The target is the LexA repressor.

Target sequence: MPGVIYKKEREVLEYLAQFQRQFGYSPTLKEIATATGHRSNSTVHSLIKSLVDKGYIQKVDGNNRVLKIVDQKVTFSLLGSTASIELPLMGYIAAGKPLEPHSDPNATFHVSASMISGKKTAYVLQVKGNSMIDDGIFDGDFVVIEKADTAVNGDIVVALVDNNMATLKKFFNENGKVVLKPANAEMAPIYPNTLTIQGKAVGIVRKFQ

Starting binder: MLTKFQIGKQVFKIIYKAKGESREEVIKKVKKLFEENGYTKLADKFVKVFKKKKITAQQFFFYYLGHIDDDQ

Predicted complex (target, then binder):
Amino acid sequence: MPGVIYKKEREVLEYLAQFQRQFGYSPTLKEIATATGHRSNSTVHSLIKSLVDKGYIQKVDGNNRVLKIVDQKVTFSLLGSTASIELPLMGYIAAGKPLEPHSDPNATFHVSASMISGKKTAYVLQVKGNSMIDDGIFDGDFVVIEKADTAVNGDIVVALVDNNMATLKKFFNENGKVVLKPANAEMAPIYPNTLTIQGKAVGIVRKFQ
Amino acid sequence: MLTKFQIGKQVFKIIYKAKGESREEVIKKVKKLFEENGYTKLADKFVKVFKKKKITAQQFFFYYLGHIDDDQ
Repeated sequence: MPGVIYKKEREVLEYLAQFQRQFGYSPTLKEIATATGHRSNSTVHSLIKSLVDKGYIQKVDGNNRVLKIVDQKVTFSLLGSTASIELPLMGYIAAGKPLEPHSDPNATFHVSASMISGKKTAYVLQVKGNSMIDDGIFDGDFVVIEKADTAVNGDIVVALVDNNMATLKKFFNENGKVVLKPANAEMAPIYPNTLTIQGKAVGIVRKFQ
Repeated sequence: MLTKFQIGKQVFKIIYKAKGESREEVIKKVKKLFEENGYTKLADKFVKVFKKKKITAQQFFFYYLGHIDDDQ
């Protein structure tokens, strides 16, 4: 177990862990300073050095701009197993329509840190309309997405098909042929001529009210 | 001052709402927004792509999320 850290060190570590969990890469020293309210890069640099010396983070190739959490499980356990991650609410998704930007540019959505892997950029889209109800995805659902360009059978993907239309469907590769399957077995599968995977849905949050 | 994520949301909105604006007008707005917030590398990448062809707001959205970490 790494050693005890001070309050200011904990604040930096929390920001770093949340940022890396959300985006899958590390923030710069300037971004850390801005987010934690420190006006001096030398203060942030000292806190980073302390966290490196204590074994919580490491510099990649000696570069202060690239920081990596040594053990995310240990770090999140230290910070609290119920930690939430604030994810950006990017916009709306509706079948048969292009993605629409969210009306509130500052909108965010909180999820449990355990919902995402911490390896890829994560974001949220809100379902607009009932066009995806056959996939068990209802109007107003918040879909938590991790960036991805590949998928395995059974993954629910955000993909662009044929006319550059975004969709959320289960992905299958059957005998070298891609098929997107609805949740409702009575609905026909989609056999796209072109498919570009953009992300994987890792969770759905439905608010009743 | 804006984060990369906040800028991405604003650009997404700018392109989505662009009606009757030329591609050059949109590029100027977007480039200015990136540069004012210190993201010159992202600005250059966006301009290079957008000059080749007009892209939709949806295409920008997925392109940007695929490249948000490229300035490392």

Nothing here has been tested at the bench; all structures and effects on binding are computed.

## Mutant 1: Y16F, F61N, D69L

In the starting binder, Tyr16 rests against target Glu100 and Pro101, Phe61 against target Met90, Leu99 and Tyr123, and Asp69 against target Tyr25. Swap in Y16F, F61N and D69L and the binder is predicted to end up weaker. It cannot be placed reliably on the target. I suspect F61N, which puts a small polar amide into a greasy patch, though it is not tested alone.

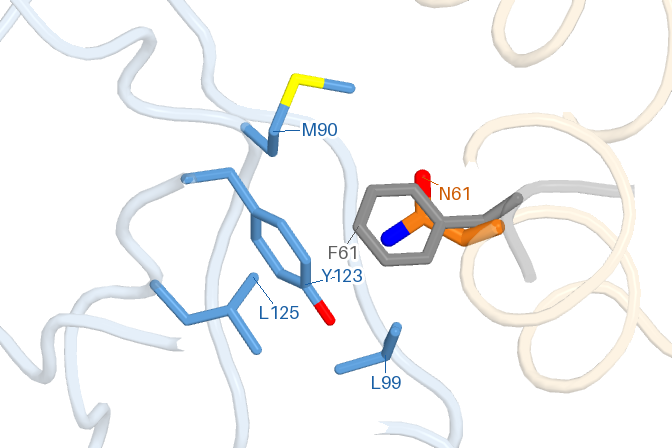
F61N overlaid on the earlier pose near target Met90, Leu99 and Tyr123, with the old side chain gray, the new one orange and target residues blue. The close-ups each come from a single predicted structure, whose polar contacts are dashed; the text follows the consensus of the predictions, so the two can differ.

## Mutant 2: M1Q, F5W, L65V

Binder Met1 has no lasting contact, Phe5 lies against target Phe23, Pro88 and Met90, and Leu65 meets target Tyr123. M1Q, F5W and L65V render the binder more potent in the prediction, and this becomes the current lead.

Trp5 keeps the old partners and reaches target Thr121 and Tyr123, while Val65 adds target Gln198. Gln1 stays free, and the binder's tail releases target Tyr25. The larger indole plausibly covers more nonpolar surface, but the credit is shared.

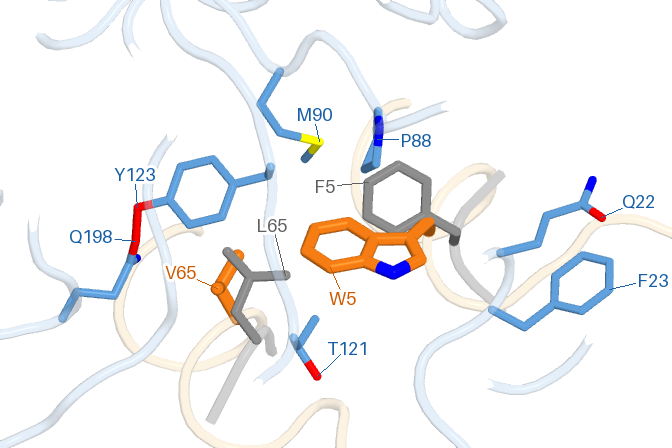
F5W and L65V with target Phe23, Pro88, Met90, Thr121, Tyr123 and Gln198.

## Mutant 3: Y39M, G66Y

Binder Tyr39 only grazes target Tyr25, and Gly66 hydrogen bonds through its backbone to target Lys147. For Y39M with G66Y, the predicted verdict is a large loss. No dependable complex emerges. With its backbone so close to the target, position 66 may lack room for an aromatic ring, although Y39M could also disturb the binder's fold.

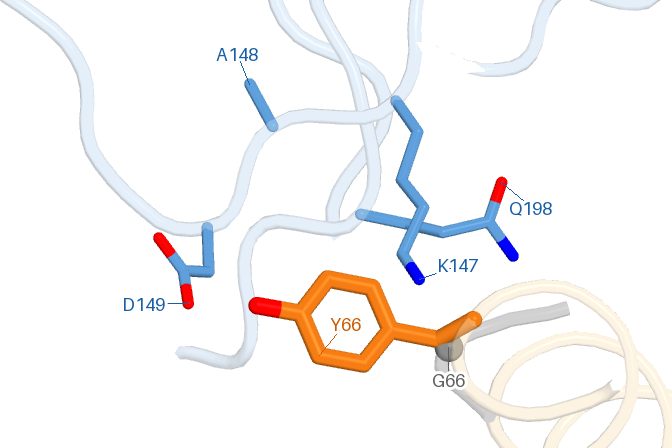
G66Y overlaid on the earlier pose near target Lys147, Asp149 and Gln198.

## Mutant 4: F62Y, V65Q

Binder Phe62 nestles among target Val158, Ala159, Leu160, Ala166 and Gln198, and Val65 touches target Tyr123 and Gln198. Put in F62Y and V65Q and we get a much weaker predicted binder, with an uncertain pose. Both mutations bring polar groups to a largely hydrophobic surface, where they would probably shed water without finding good hydrogen-bond partners.

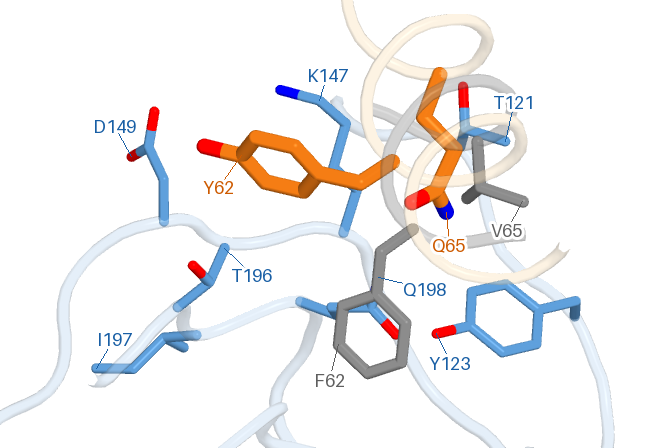
F62Y and V65Q with target Tyr123, Lys147, Thr196 and Gln198.

## Mutant 5: W5Q, K9R, F12Y

Binder Trp5 fills the patch around target Phe23 and Met90, Lys9 hydrogen bonds to the backbone of target Leu89, Pro105 and Ala107, and Phe12 covers target Leu99, Glu100 and Pro101. W5Q, K9R and F12Y leave the binder far less potent in the model, which finds no convincing placement.

Glutamine gives up the aromatic surface, and arginine's flat guanidinium may not fit carbonyls arranged around a compact amine. Either could explain the loss, as could the added hydroxyl at 12.

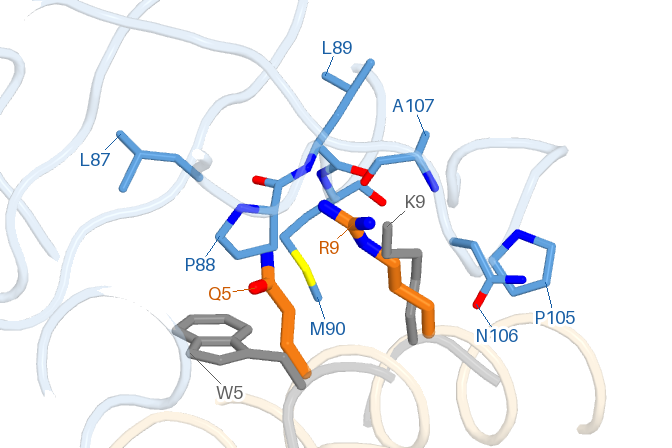
W5Q and K9R overlaid on the earlier pose near target Pro88, Leu89, Met90, Pro105 and Ala107.

## Mutant 6: K13M, Q58T

Binder Lys13 leans on target Pro101 and hydrogen bonds to the Ser103 backbone. Binder Gln58 touches target Pro98, Leu99 and Leu160 and bonds to the backbone of Leu99, Asn164 and Ala166. The computed verdict on K13M with Q58T is a large gain, making this the current lead.

Met13 keeps Pro101. Thr58 retains the Leu99 hydrogen bond and touches Asn164, while binder Thr56 and Gln59 pick up target Asn164 and Asn163, respectively. The mutated residues actually lose hydrogen bonds, so contacts alone explain little. Perhaps threonine lets the helix seat better, or methionine suits the proline ring better than a charged side chain.

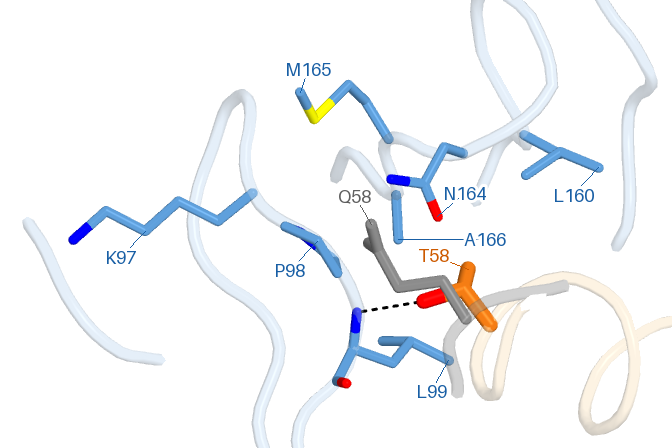
Q58T with target Pro98, Leu99, Leu160, Asn164 and Ala166.

## Mutant 7: K4L, T56N

Binder Lys4 lies against target Tyr25 and bonds to it through the backbone, while Thr56 hydrogen bonds to target Asn164. With K4L and T56N, the binder is expected to end up much weaker. Its position becomes uncertain. The contacts don't explain this: leucine could keep a backbone bond, and asparagine can still hydrogen bond.

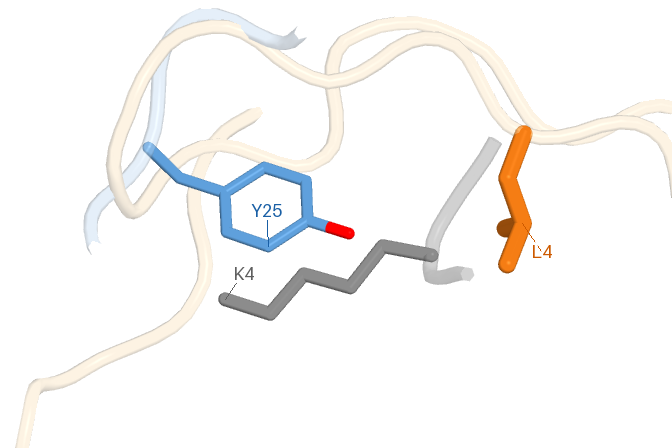
K4L overlaid on the earlier pose beside target Tyr25.

## Mutant 8: K4L, F12W, G66S

Binder Lys4 again starts against target Tyr25, Phe12 over target Leu99 through Pro101, and Gly66 bonded to target Lys147. K4L, F12W and G66S make the binder more potent by prediction, and all three pass into the current lead.

Leu4 and Ser66 preserve their backbone hydrogen bonds, so leucine at 4 and a small side chain at 66 are acceptable here. Trp12 extends onto target Met90 and Gly91, my best guess at the source of the gain. A few contacts shift elsewhere, with binder Gln10 now reaching target Pro105.

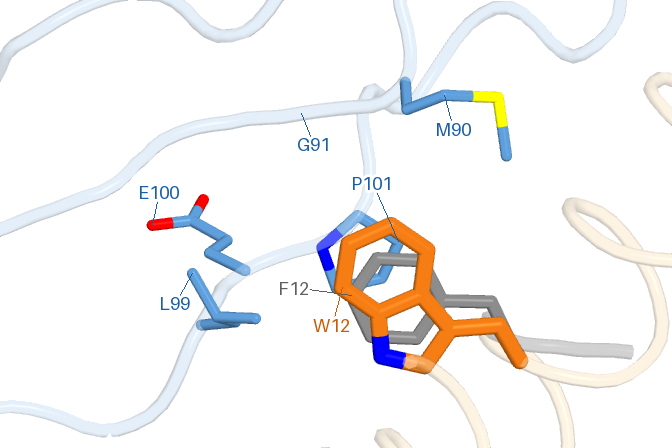
F12W with target Met90, Gly91, Leu99, Glu100 and Pro101.

## Mutant 9: T3S, W12V, I68M

Binder Thr3 touches target Phe23, Trp12 spans target Met90 to Pro101, and Ile68 brushes target Tyr25 and Thr121. T3S, W12V and I68M together bring a large predicted loss, and no trustworthy pose. W12V is the likeliest cause, since valine cannot bridge the same surface and is a poorer helix former.

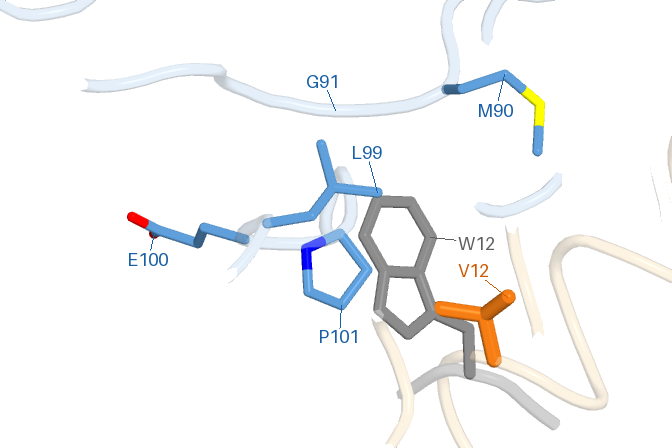
W12V with target Met90, Gly91, Leu99, Glu100 and Pro101.

## Mutant 10: Q10I, I68V

Binder Gln10 sits against target Pro105, and Ile68 has only glancing contact with target Tyr25 and Thr121. Swap in Q10I and I68V and predicted binding ends up weaker.

Ile10 keeps Pro105, but Val68 makes no lasting contact, and binder Thr3 and Leu4 let go of target Phe23 and Tyr25. Shortening residue 68 may remove support from this edge of the interface.

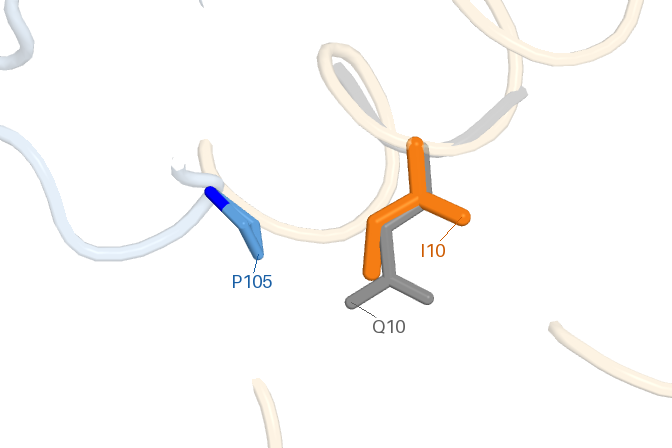
Q10I beside target Pro105.

## Mutant 11: T3N, I7V, K28E

Of these binder positions, only Thr3 has a steady partner, target Phe23. T3N, I7V and K28E render the binder neither more nor less potent in the model, so the current lead stays. Asn3 skims target Phe23 and Tyr25, while Val7 and Glu28 remain off the interface, which probably explains why even a charge reversal passes unnoticed.

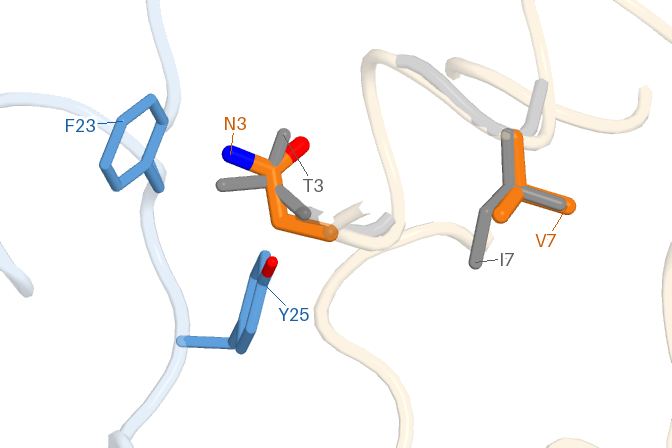
T3N and I7V with target Phe23 and Tyr25.

## Mutant 12: T3L, W5I, T56Y

Binder Thr3 touches target Phe23, and Thr56 is now free. Trp5 bonds to the target's Phe23 backbone while covering Phe23, Pro88, Met90, Thr121 and Tyr123. The predicted verdict for T3L, W5I and T56Y is a large loss, with no reliable docking.

Isoleucine is hydrophobic but lacks the indole's breadth and its NH donor. Taken with W5Q, this suggests position 5 needs an aromatic ring, though both came with other mutations.

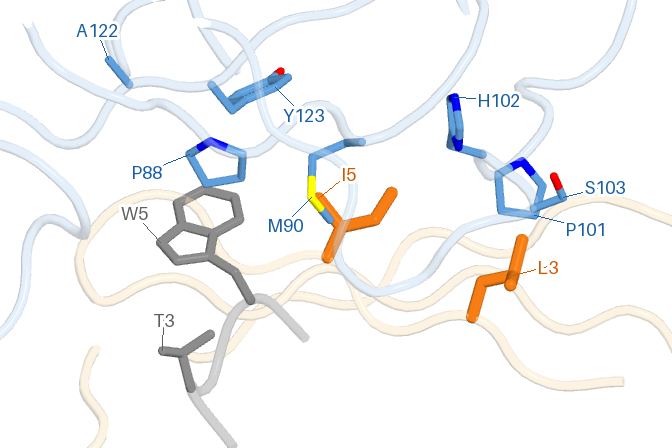
W5I and T3L overlaid on the earlier pose, with target Pro88, Met90, Pro101 and Tyr123.

## Mutant 13: T3N, I55L, T56N

Binder Thr3 contacts target Phe23, while Ile55 and Thr56 have no steady partners. With T3N, I55L and T56N, the mutant is expected to bind much like the current lead, which we keep.

Asn3 holds Phe23, Leu55 stays free, and Asn56 hydrogen bonds to target Asn164 and the Asn163 backbone. Binder Phe62 and Val65 lose target Ala159 and Gln198, respectively, perhaps offsetting that. Both mutations from mutant 7 are tolerated here, so that loss apparently depended on the surrounding sequence.

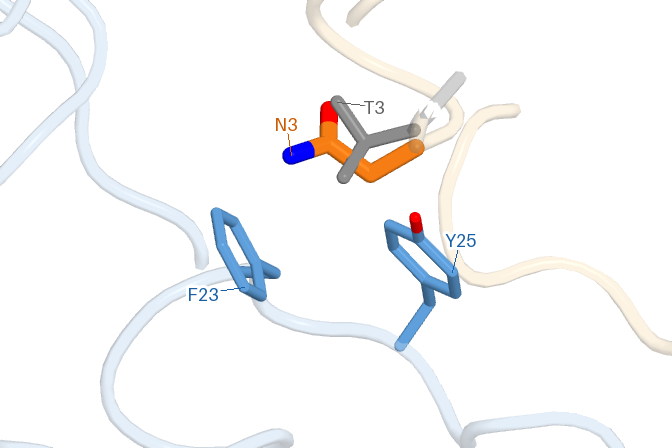
T3N with target Phe23 and Tyr25.

## Mutant 14: T3N, Q10I, Y64F

Binder Thr3 and Gln10 touch target Phe23 and Pro105, respectively, and Tyr64 has no lasting contact. T3N, Q10I and Y64F leave predicted potency about the same, and none is carried forward. Asn3 and Ile10 keep those partners, and Phe64 stays off the target. Q10I being tolerated here points toward I68V as the trouble in mutant 10.

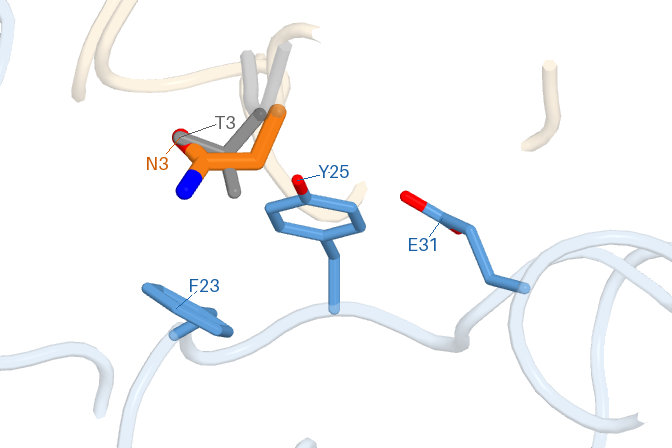
T3N with target Phe23, Tyr25 and Glu31.

## Mutant 15: Y16F, D69M, D71E

Binder Tyr16 rests on target Glu100 and Pro101, Asp69 forms a salt bridge with target Lys147, and Asp71 bonds to target Asn63 and touches Val66. For Y16F, D69M and D71E, the computed verdict is neutral, and the current lead stands.

Phe16 keeps both contacts, so the hydroxyl looks dispensable. Met69 trades the salt bridge for packing and a backbone hydrogen bond with target Thr121, Glu71 disengages, and binder Leu4 shifts from target Tyr25 to Gln22 and Phe23. The tail seems adaptable, which strengthens my suspicion of F61N in mutant 1.

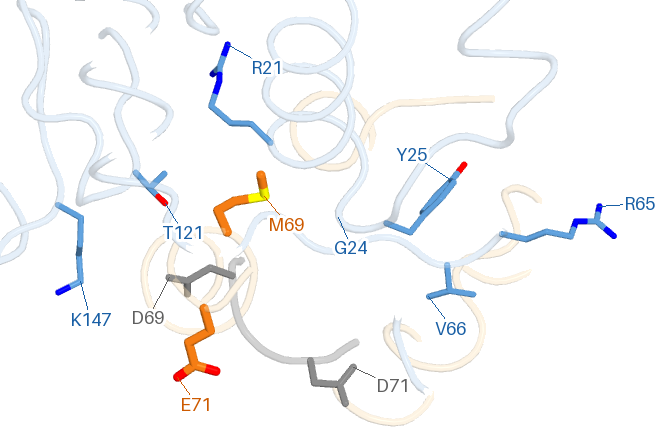
D69M and D71E with target Tyr25, Val66, Thr121 and Lys147.

## Mutant 16: L4P, Q6K, D71S

Binder Leu4 holds target Tyr25 by packing and a backbone hydrogen bond, Gln6 bonds to target Asn106, and Asp71 contacts target Asn63 and Val66. Swap in L4P, Q6K and D71S and the model gives a weaker binder.

Pro4 and Ser71 disengage, Lys6 touches Asn106 without the hydrogen bond, and binder Trp5 loses target Phe23. Proline has no backbone NH and may reshape the start of the first helix, shifting the neighbouring tryptophan.

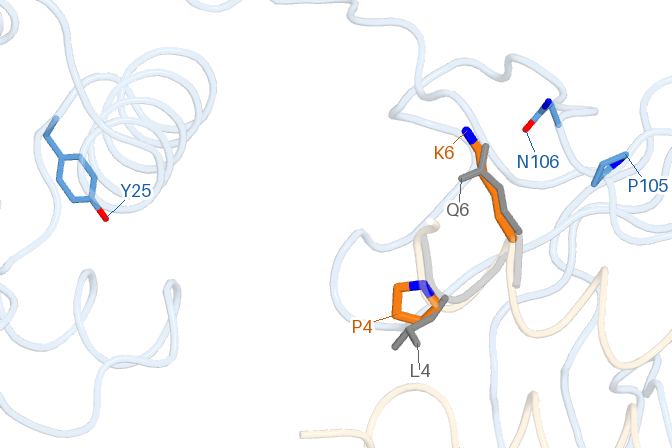
L4P and Q6K with target Tyr25, Pro105 and Asn106.

## What the predictions favor

The best design is mutant 8, predicted to bind far better than the start and with a confidently modelled interface. It carries M1Q, K4L, F5W, F12W, K13M, Q58T, L65V and G66S.

Final binder: QLTLWQIGKQVWMIIYKAKGESREEVIKKVKKLFEENGYTKLADKFVKVFKKKKITATQFFFYYVSHIDDDQ

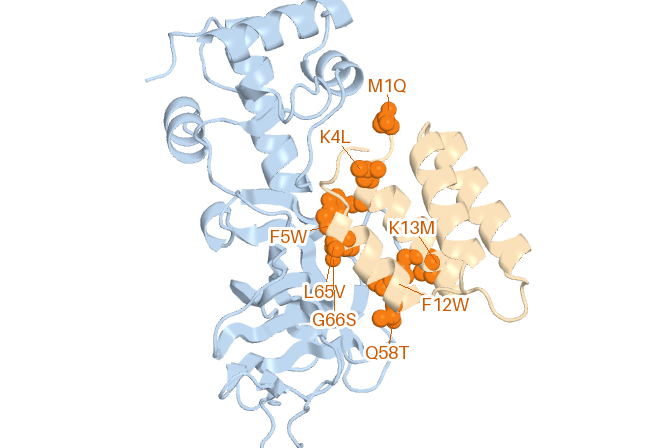
The final complex, with the target pale blue, the binder pale orange and side chains that differ from the start as orange spheres.

Mutations always came in groups, so these preferences are inferences. On the binder's first helix, the predictions favor tryptophan at 5 and 12, spread over the target's Phe23, Met90 and Leu99 to Pro101. Between them, Lys9 supplies an amine to the target backbone, and further along Met13 and an aromatic at 16 cover target Pro101.

On the binder's fourth helix, they favor threonine at 58, bonded to the target's Leu99 backbone, and hydrophobic Phe61, Phe62 and Val65 against target Met90, Tyr123, Val158 and Leu160. Binder position 66, beside target Lys147, is best kept small.

Binder positions 3, 7, 10, 28, 55, 64 and 69 accept at least some change. The things to avoid are nonaromatic residues at 5 or 12, polar groups at 61, 62 or 65, bulk at 66, proline at 4, and probably shortening Ile68.